# Shaping a minibinder for a DUF1934 protein

The target is a DUF1934 domain-containing protein from Clostridiaceae: MSTLKAKKIIDTIDKGIELNPTTIEFKHTEKLIVDGAFEEVETIKALKVLIYLEDSSNKIVIDSKTQGTSYSTDKYKMIANKDADIEINPKEAIEFKCLEGHMKVTATYPIQIENTICGYMCDLERVD

The starting design is a 70-residue minibinder: DNEAIIAENTRLYKELKAQADPNNKRLRIALKTLKDLIDDMKKYPEHIGILAKLATPFVAPIKVLIAQSQ

A model of the two together, with the target as the first chain:
């Protein structure tokens, strides 16, 4: 029986990112052990992602069961590969600047096949 | 309704392919990847939700690339 391999989805996400890659940088606080004690260290995390605008003309027939308008509002999104390790429920806001504007990550969804995380899909909100 | 999802994605793919400059390498790669995703929707109906979500990121860049090439 043929099954969908996680590697195929991982490779597909990488292909998507390479269509129009954007490098983003954001502040990330890590807890490290320094001299036997936990210290909070602020670092800059850099990711290569695909940022795109999703609108009604981009629809895939997913929305036949969605309440409200099935042709929906324009929404910025990004996709990142499995190595991004984006926190699903981060304690600190993930914000970055890109050509499309100043962005805040409002939601992060892991893309999984059989308990293997293949990548991440994020909802973005443009802020001032 | 898997058949509806596949049919609409196939229709979108054909529309985009008809508009795309066949000499644009980025468009060819994007369209091929979208086509492969649609073929996988047929092979793996149990994963169609994930596959459809992954198709969306390719549709938007394809439309942008088509517009830029005109």
């Amino acid at each position: 029986m043929s099954t969908l391999k996680a590697k195929k989805i991982i490779d597909t996400i990488d292909k998507g990112i390479e269509l129009n890659p954007t490098t983003i940088e954001f502040k990330h606080t890590e807890k490290l052990i320094v001299d036997g004690a936990f210290e909070e260290v602020e670092t800059i995390k850099a990711l290569k992602v695909l940022i795109y605008l999703e609108d009604s003309s981009n629809k895939i027939v997913i929305d036949s069961k969605t309440q409200g308008t099935s042709y929906s509002t324009d929404k910025y999104k990004m996709i990142a590969n499995k190595d991004a390790d984006i926190e699903i429920n981060p304690k600190e806001a993930i914000e970055f600047k890109c050509l499309e504007g100043h962005m805040k990550v409002t939601a992060t969804y892991p893309i999984q096949i059989e308990n293997t995380i293949c990548g991440y899909m994020c909802d973005l909100e443009r802020v001032d | 309704d898997n058949e509806a999802i596949i049919a609409e994605n196939t229709r979108l793919y054909k529309e985009l392919k008809a508009q795309a400059d066949p000499n644009n390498k980025r468009l060819r790669i994007a369209l091929k990847t979208l086509k492969d995703l649609i073929d996988d929707m047929k092979k793996y109906p149990e994963h169609i939700g994930i596959l459809a979500k992954l198709a969306t990121p390719f549709v938007a860049p394809i439309k942008v690339l088509i517009a830029q090439s005109q």

The site combines a target helix, bearing Lys8, Ile9, Thr12, Ile13, Gly16 and Leu19, with strands that present Leu50, Tyr52, Ile79, Ile111 and Met121. The binder covers this largely nonpolar surface with its second and third helices, while the loop between them meets the target's N-terminal Ser2, Thr3 and Leu4.

All structures and binding effects here are inferred by computation, not observed in experiments. Each mutant carries one or more changes to the current lead, the best binder design so far.

## Helix 3 and the loop before it

What does Leu51Ile, early in helix 3, do to the starting design? The mutant ranks about the same and is not kept. Either isomer rests against target Leu4. The binder shifts, bringing its Pro57 onto target Ile79 and taking its Thr56 off target Glu54, with no net benefit.

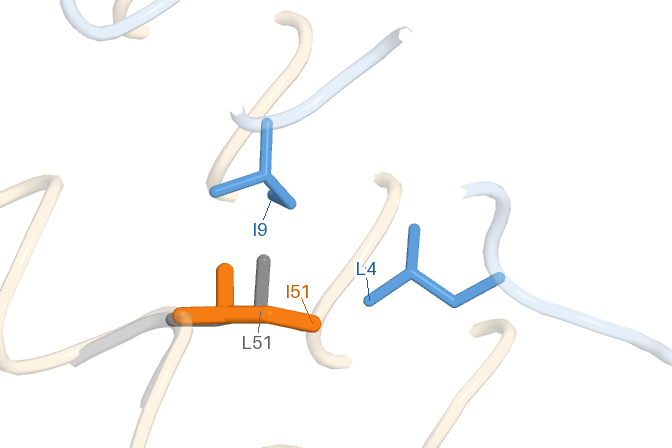
Leu51Ile, with the old side chain in gray, the new one in orange, and target Leu4 and Ile9 in blue. The close-ups each come from a single predicted structure, whose polar contacts are dashed; the description keeps to bonds found in a majority of the models.

Does Lys63Ser, farther along the helix, make a difference? Predicted binding is essentially unchanged, so lysine stays. Neither side chain keeps a lasting contact with the target, which probably explains the indifference.

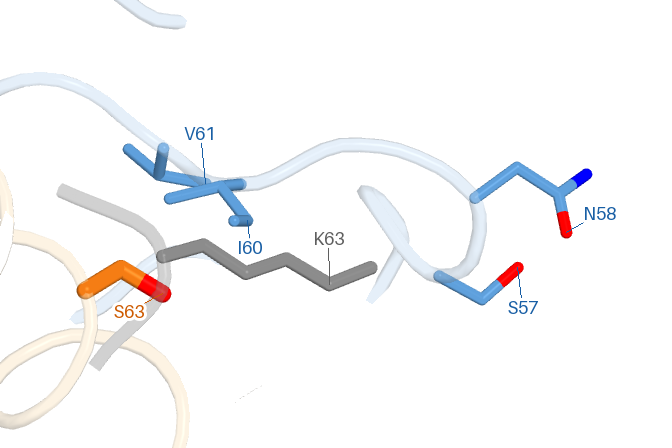
Lys63Ser, shown with target Ser57, Asn58, Ile60 and Val61.

How does His47Asn/Thr56Ala/Pro57Val fare? It ranks higher and becomes the current lead. In the loop, Asn47 holds on to target Leu4 but gives up Ile113. Ala56 only grazes target Tyr52, whereas threonine lay against target Glu54. Val57 keeps proline's contact with target Tyr52 and adds Ile79, and binder Lys53 settles on target Met121. Valine may fit the nonpolar strands better while restoring a backbone NH to the helix, but no single change can be credited.

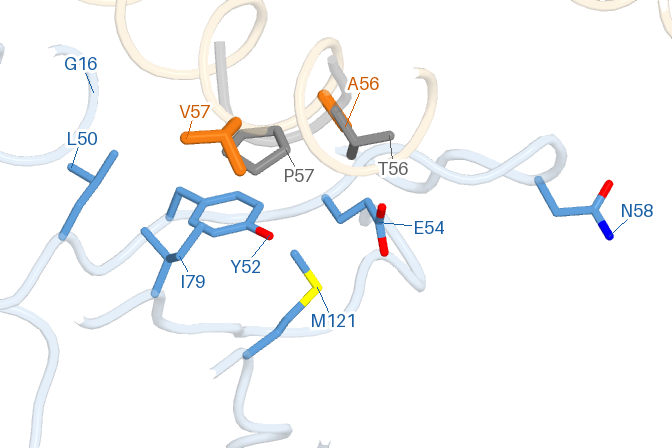
Pro57Val and Thr56Ala, with target residues including Tyr52, Glu54 and Ile79.

What happens with Lys53Ser alone? The rank hardly moves, and the lead stands. Serine is too short to do more than brush target Met121, so the lysine's packing there seems to contribute little.

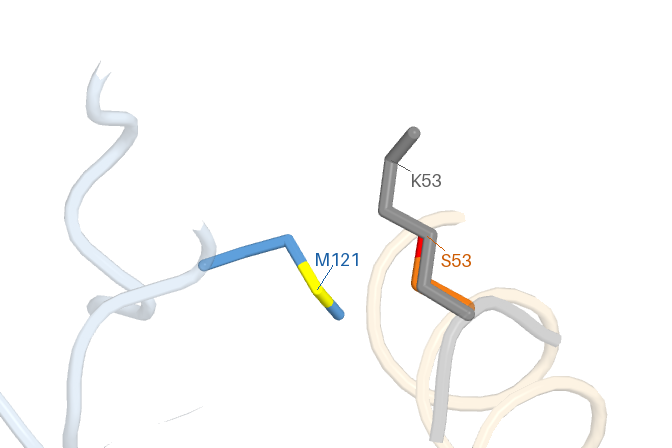
Lys53Ser beside target Met121.

## Helices 2 and 3 across the site

Does Arg26Tyr/Ala60Asn/Lys63Arg alter predicted binding? Not appreciably, and it is set aside. In helix 2, Tyr26 loses arginine's hydrogen bond to the backbone of target Leu19. Asn60 only skims target Tyr52 and Leu53, where alanine sat against that tyrosine. Arg63 lacks the salt bridge to target Asp55 that Lys63 makes in the current lead. None of these contacts appears essential.

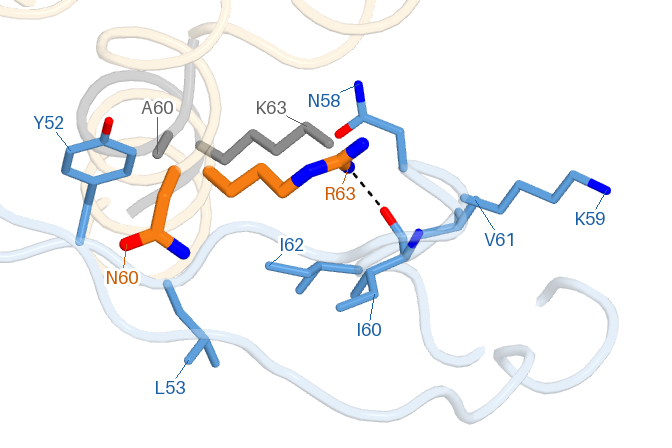
Ala60Asn and Lys63Arg, with target residues including Tyr52, Leu53 and Asn58.

And Arg26Trp by itself? It ranks level with the lead, which keeps its arginine. The large ring makes only glancing contact with target Leu19, again suggesting that the backbone hydrogen bond is dispensable.

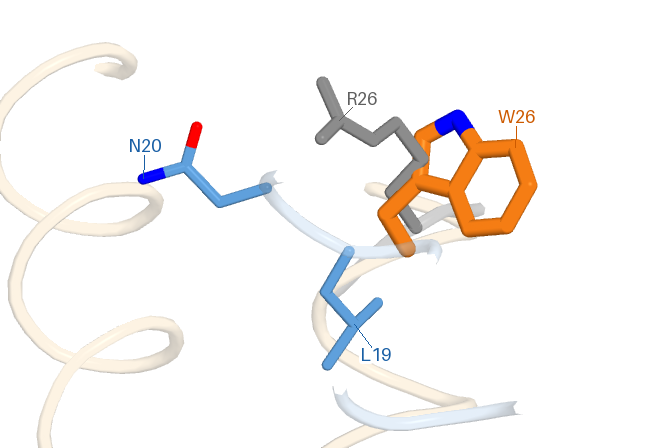
Arg26Trp near target Leu19 and Asn20.

What follows from Lys53Ile/Leu54Tyr/Phe58Gly, all in helix 3? This is a far poorer predicted binder and is discarded. In the lead, Leu54 nestles against target Ile9 and Ile13, and Phe58 covers target Thr12, Lys15, Gly16 and Leu19. The mutant cannot be placed reliably, so its contacts are unknown. Plausibly, glycine leaves a hole and loosens the helix, while tyrosine crowds the leucine's space.

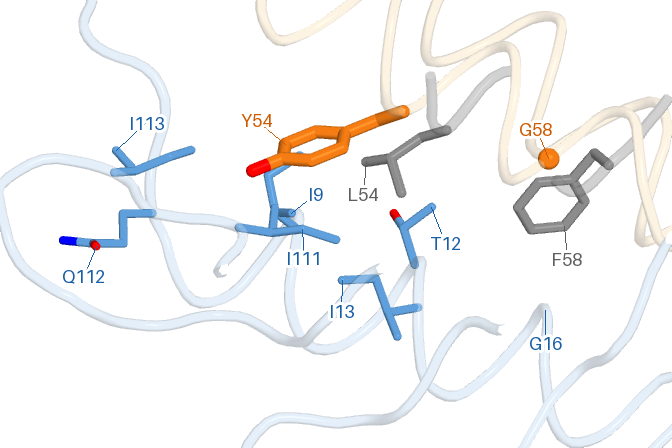
Leu54Tyr and Phe58Gly, with target residues including Ile9, Thr12, Ile13 and Gly16.

Where does Lys53Gln/Leu54Lys/Ala60Thr land? It ranks far lower, leaving the lead in place. The original residues meet target Met121, the Ile9 and Ile13 pair, and Tyr52, respectively, but the mutant yields no trustworthy binding arrangement. A charge at position 54, facing two isoleucines, is a likely burden, although the other changes may contribute.

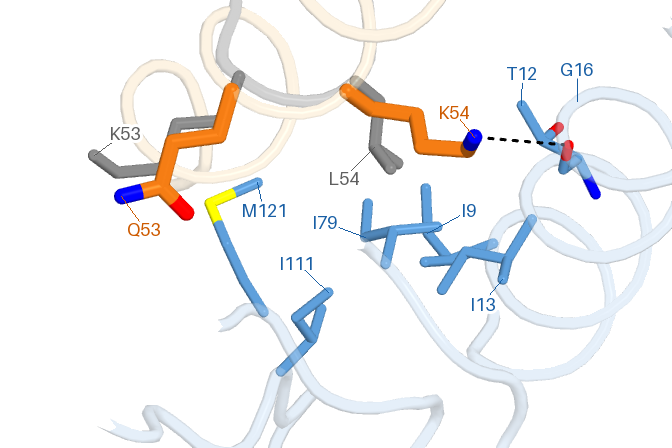
Leu54Lys and Lys53Gln, with target residues including Ile9, Ile13 and Met121.

What is the effect of Asp40Lys/Lys53Leu/Ala56Val? It is predicted to weaken binding and is dropped. In helix 2, Asp40 forms a salt bridge with target Lys8, and Lys40 puts a like charge there instead. Leu53 reaches target Ile111 as well as Met121, and Val56 meets target Tyr52 and Ile60, but the binder moves and its Val57 leaves that tyrosine. Repulsion and displacement may outweigh the added nonpolar contact.

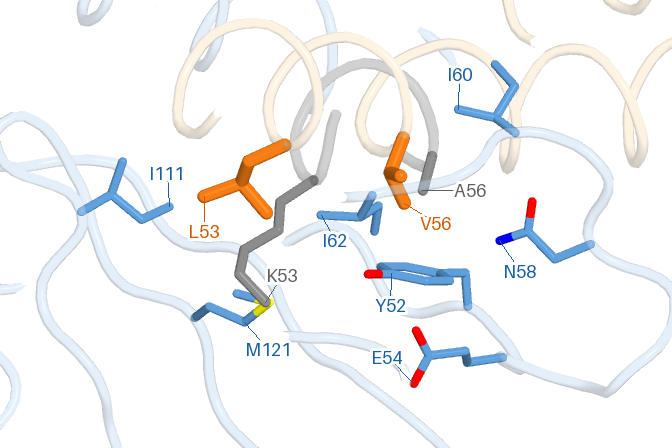
Lys53Leu and Ala56Val, with target residues including Tyr52, Ile60, Ile111 and Met121.

## The target's N-terminus, strands and helix

How does Tyr44Phe/Ile50Tyr/Lys63Tyr compare with the lead? It is predicted to impair binding severely and is rejected. In the loop, Phe44 retains tyrosine's contacts with target Thr3 and Leu4 and adds Ser2. Tyr50, replacing a loosely engaged isoleucine in helix 3, lies against target Ile111 and hydrogen-bonds to the backbone of target Pro110. Tyr63 loses the bridge to target Asp55, a loss tolerated earlier. These contacts do not explain so large a fall.

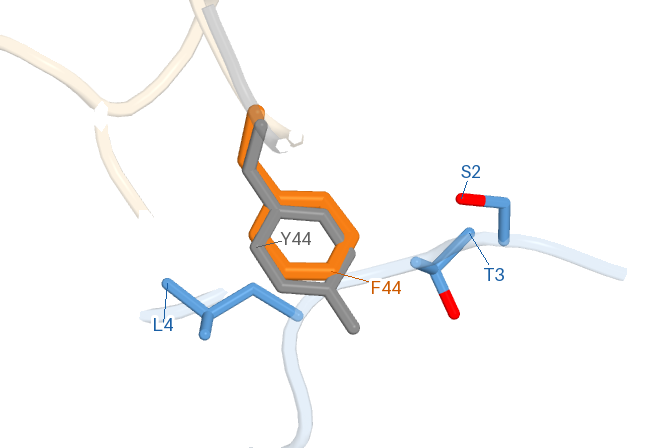
Tyr44Phe with target Ser2, Thr3 and Leu4.

What about Lys53Tyr/Val57Tyr/Lys63His, which puts three rings on helix 3? The mutant ranks lower and is not adopted. Tyr53 still meets target Met121, Tyr57 adds target Leu50 to Tyr52 and Ile79, and His63 gives up the salt bridge. Tyrosine may be too bulky at position 57, though the contacts show no clear cause.

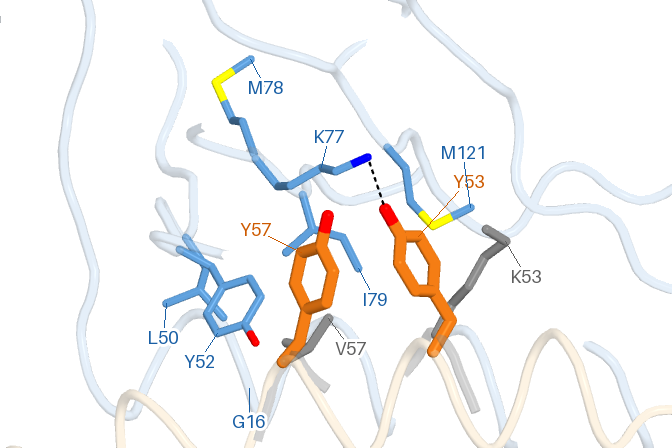
Val57Tyr and Lys53Tyr, with target residues including Leu50, Tyr52, Ile79 and Met121.

Does Arg26Lys move the ranking? It comes out about even, so arginine remains. Lysine preserves both the positive charge and the hydrogen bond to the backbone of target Leu19, and also leans on that residue. Position 26 appears to accept quite different side chains.

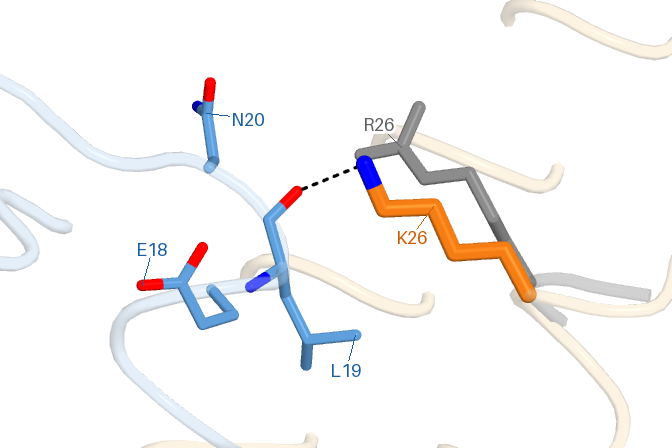
Arg26Lys near target Glu18, Leu19 and Asn20.

What comes of Leu37Val/Tyr44Gln/Leu54Met? It is a much poorer predicted binder, and the lead holds. In helix 2, the shorter Val37 no longer reaches target Thr12. Gln44 stays on target Thr3 and Leu4, adding a hydrogen bond to the latter's backbone, while Met54 keeps target Ile9 but trades Ile13 for Thr12. The binder shifts, drawing its Ile50 onto target Ile9 and Ile111 and its Val57 off target Tyr52. A disturbed fit along the target helix is one possible cause.

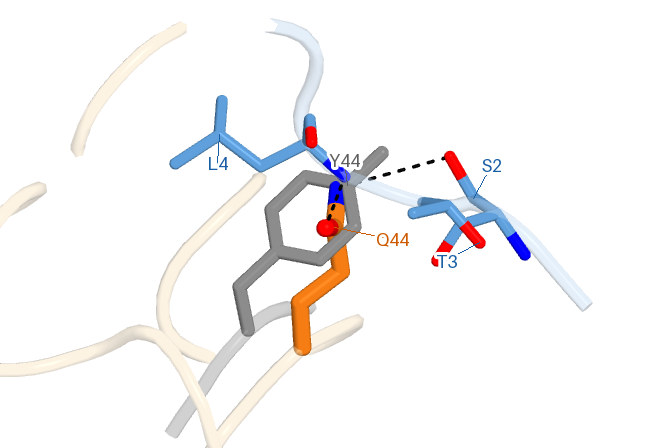
Tyr44Gln with target Ser2, Thr3 and Leu4.

## Around the target's Gly16 and Leu19

How does the design respond to Ala56Ile/Phe58Thr/Lys63Glu? It ranks lower, and the changes are left behind. Ile56 sits more fully on target Tyr52, and Glu63 forfeits the bridge to target Asp55. Thr58 merely grazes target Thr12, where phenylalanine spanned the helix as far as target Leu19. Because target Gly16 has no side chain, it leaves a hollow that a ring probably fills better than threonine can.

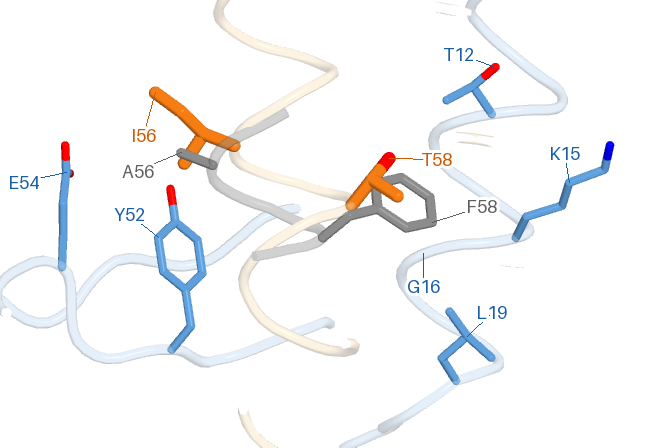
Phe58Thr and Ala56Ile, with target residues including Thr12, Gly16, Leu19 and Tyr52.

What does Pro61Thr do on its own? It is predicted to strengthen binding, and this mutant becomes the current lead. Threonine touches target Leu19, as proline did in the preceding lead, so the differences lie elsewhere. Binder Arg26 gains packing on target Leu19 and binder Val57 on target Leu50, while binder Ala30, Leu54 and Phe58 ease off target Leu19, Ile13 and Lys15, respectively. Proline cannot donate a backbone hydrogen bond, so replacing it may let helix 3 form and seat more regularly.

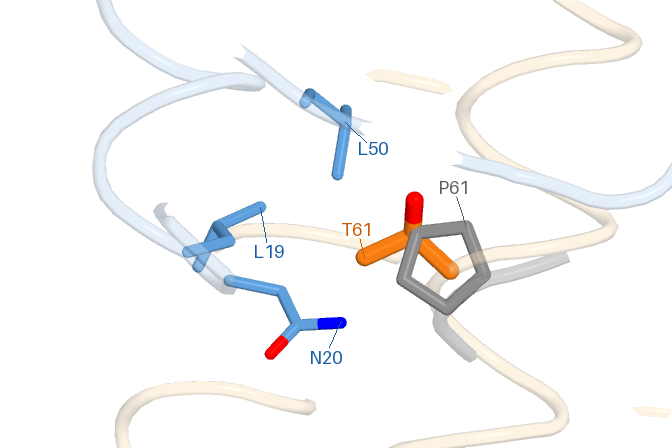
Pro61Thr with target Leu19, Asn20 and Leu50.

Where does Asn47Lys/Ile50Val/Phe58Tyr stand against this lead? It is a comparable predicted binder and is not carried forward. Lys47 keeps target Leu4 and adds a salt bridge to target Glu114, while Val50 remains loosely engaged. Tyr58 preserves the ring's packing and hydrogen-bonds to the backbone of target Thr12 and Gly16. The new polar bonds may only repay the cost of shedding water.

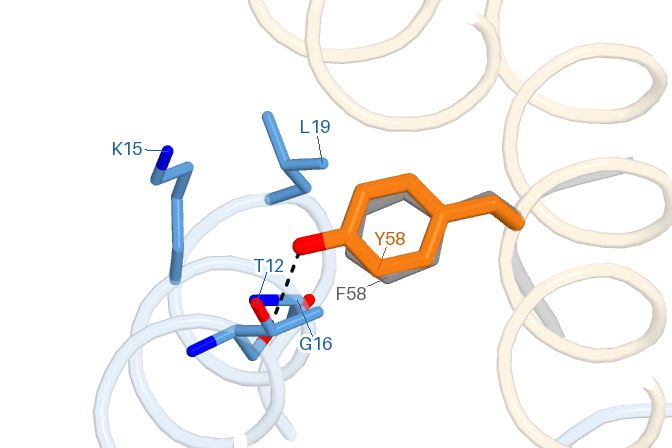
Phe58Tyr with target Thr12, Lys15, Gly16 and Leu19.

What results from Ala30Met/Leu37Asn/Lys53Ile? The combination is predicted to impair binding, so the lead is retained. Met30 reaches from helix 2 to target Leu19, but binder Phe58 loses target Gly16 and Leu19, and binder Thr61 moves from that leucine to target Asn20. Asn37 loses target Thr12, and Ile53 scarcely reaches target Met121. Methionine may displace its neighbours, and the lost packing at position 37 may add to the cost.

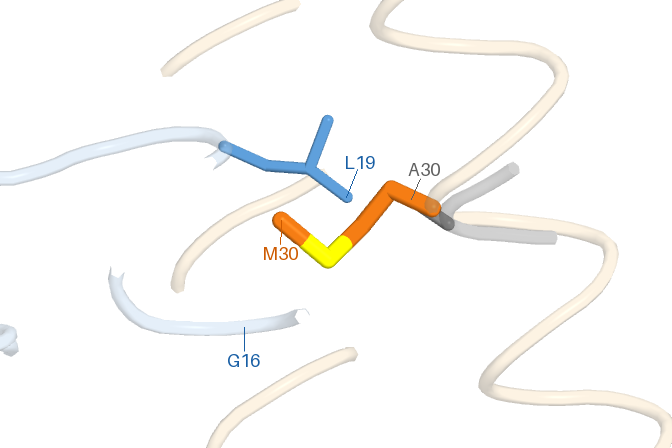
Ala30Met with target Gly16 and Leu19.

## The binder's loop and outer surface

Does Leu12Lys/Lys35Glu/Asn47Tyr shift the prediction? It ranks much like the lead and is not kept. Binder positions 12 and 35, in helices 1 and 2, have no persistent target contact before or after. Tyr47 adds target Ile113 to Leu4, as the original histidine did, without evident advantage.

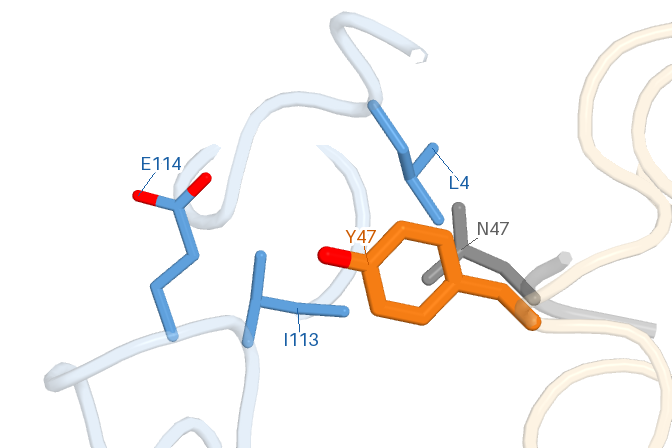
Asn47Tyr with target Leu4, Ile113 and Glu114.

## The interface as a whole

The best design carries His47Asn/Thr56Ala/Pro57Val/Pro61Thr. It ranks far higher than the start, and its interface is predicted with confidence.

Its sequence is: DNEAIIAENTRLYKELKAQADPNNKRLRIALKTLKDLIDDMKKYPENIGILAKLAAVFVATIKVLIAQSQ

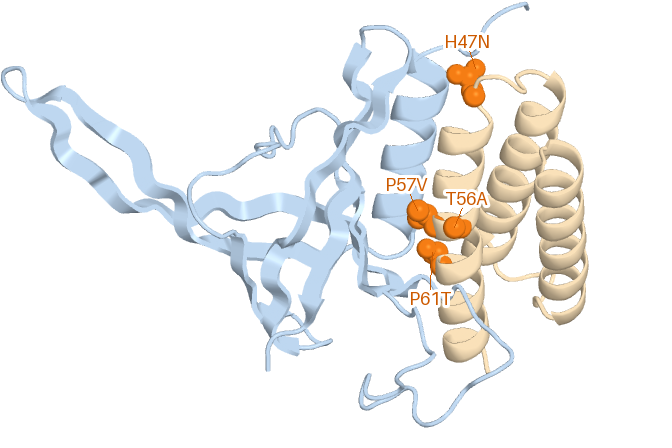
The final complex, with the target in pale blue, the binder in pale orange and side chains that differ from the start as orange spheres.

Against the target helix, the predictions favor well-fitted nonpolar side chains: binder Leu37 on target Thr12, binder Leu54 on target Ile9, and an aromatic ring at 58 over target Gly16 and Leu19. Every mutant that replaces either leucine or removes the ring ranks lower, though always with other changes present. They also favor acidic partners for target Lys8, supplied by binder Asp36 and Asp40.

In helix 3, the predictions favor replacing the prolines. Thr61, against target Leu19, is the only gain traced to a single change. The compact Val57 fits target Leu50, Tyr52 and Ile79, with a small Ala56 beside it. Binder Tyr44, Asn47 and Leu51 gather around target Leu4, and the tyrosine is prudent to keep, since both mutants lacking it rank far lower.

Binder positions 26, 47, 53 and 63 look more permissive. The predictions argue against a positive charge facing target Lys8, a charge or ring at binder position 54, a small residue at 58, and possibly extra bulk at 30, 50, 56 or 57. Added contacts alone do not make a better predicted binder, and preserving the central nonpolar fit appears to matter more.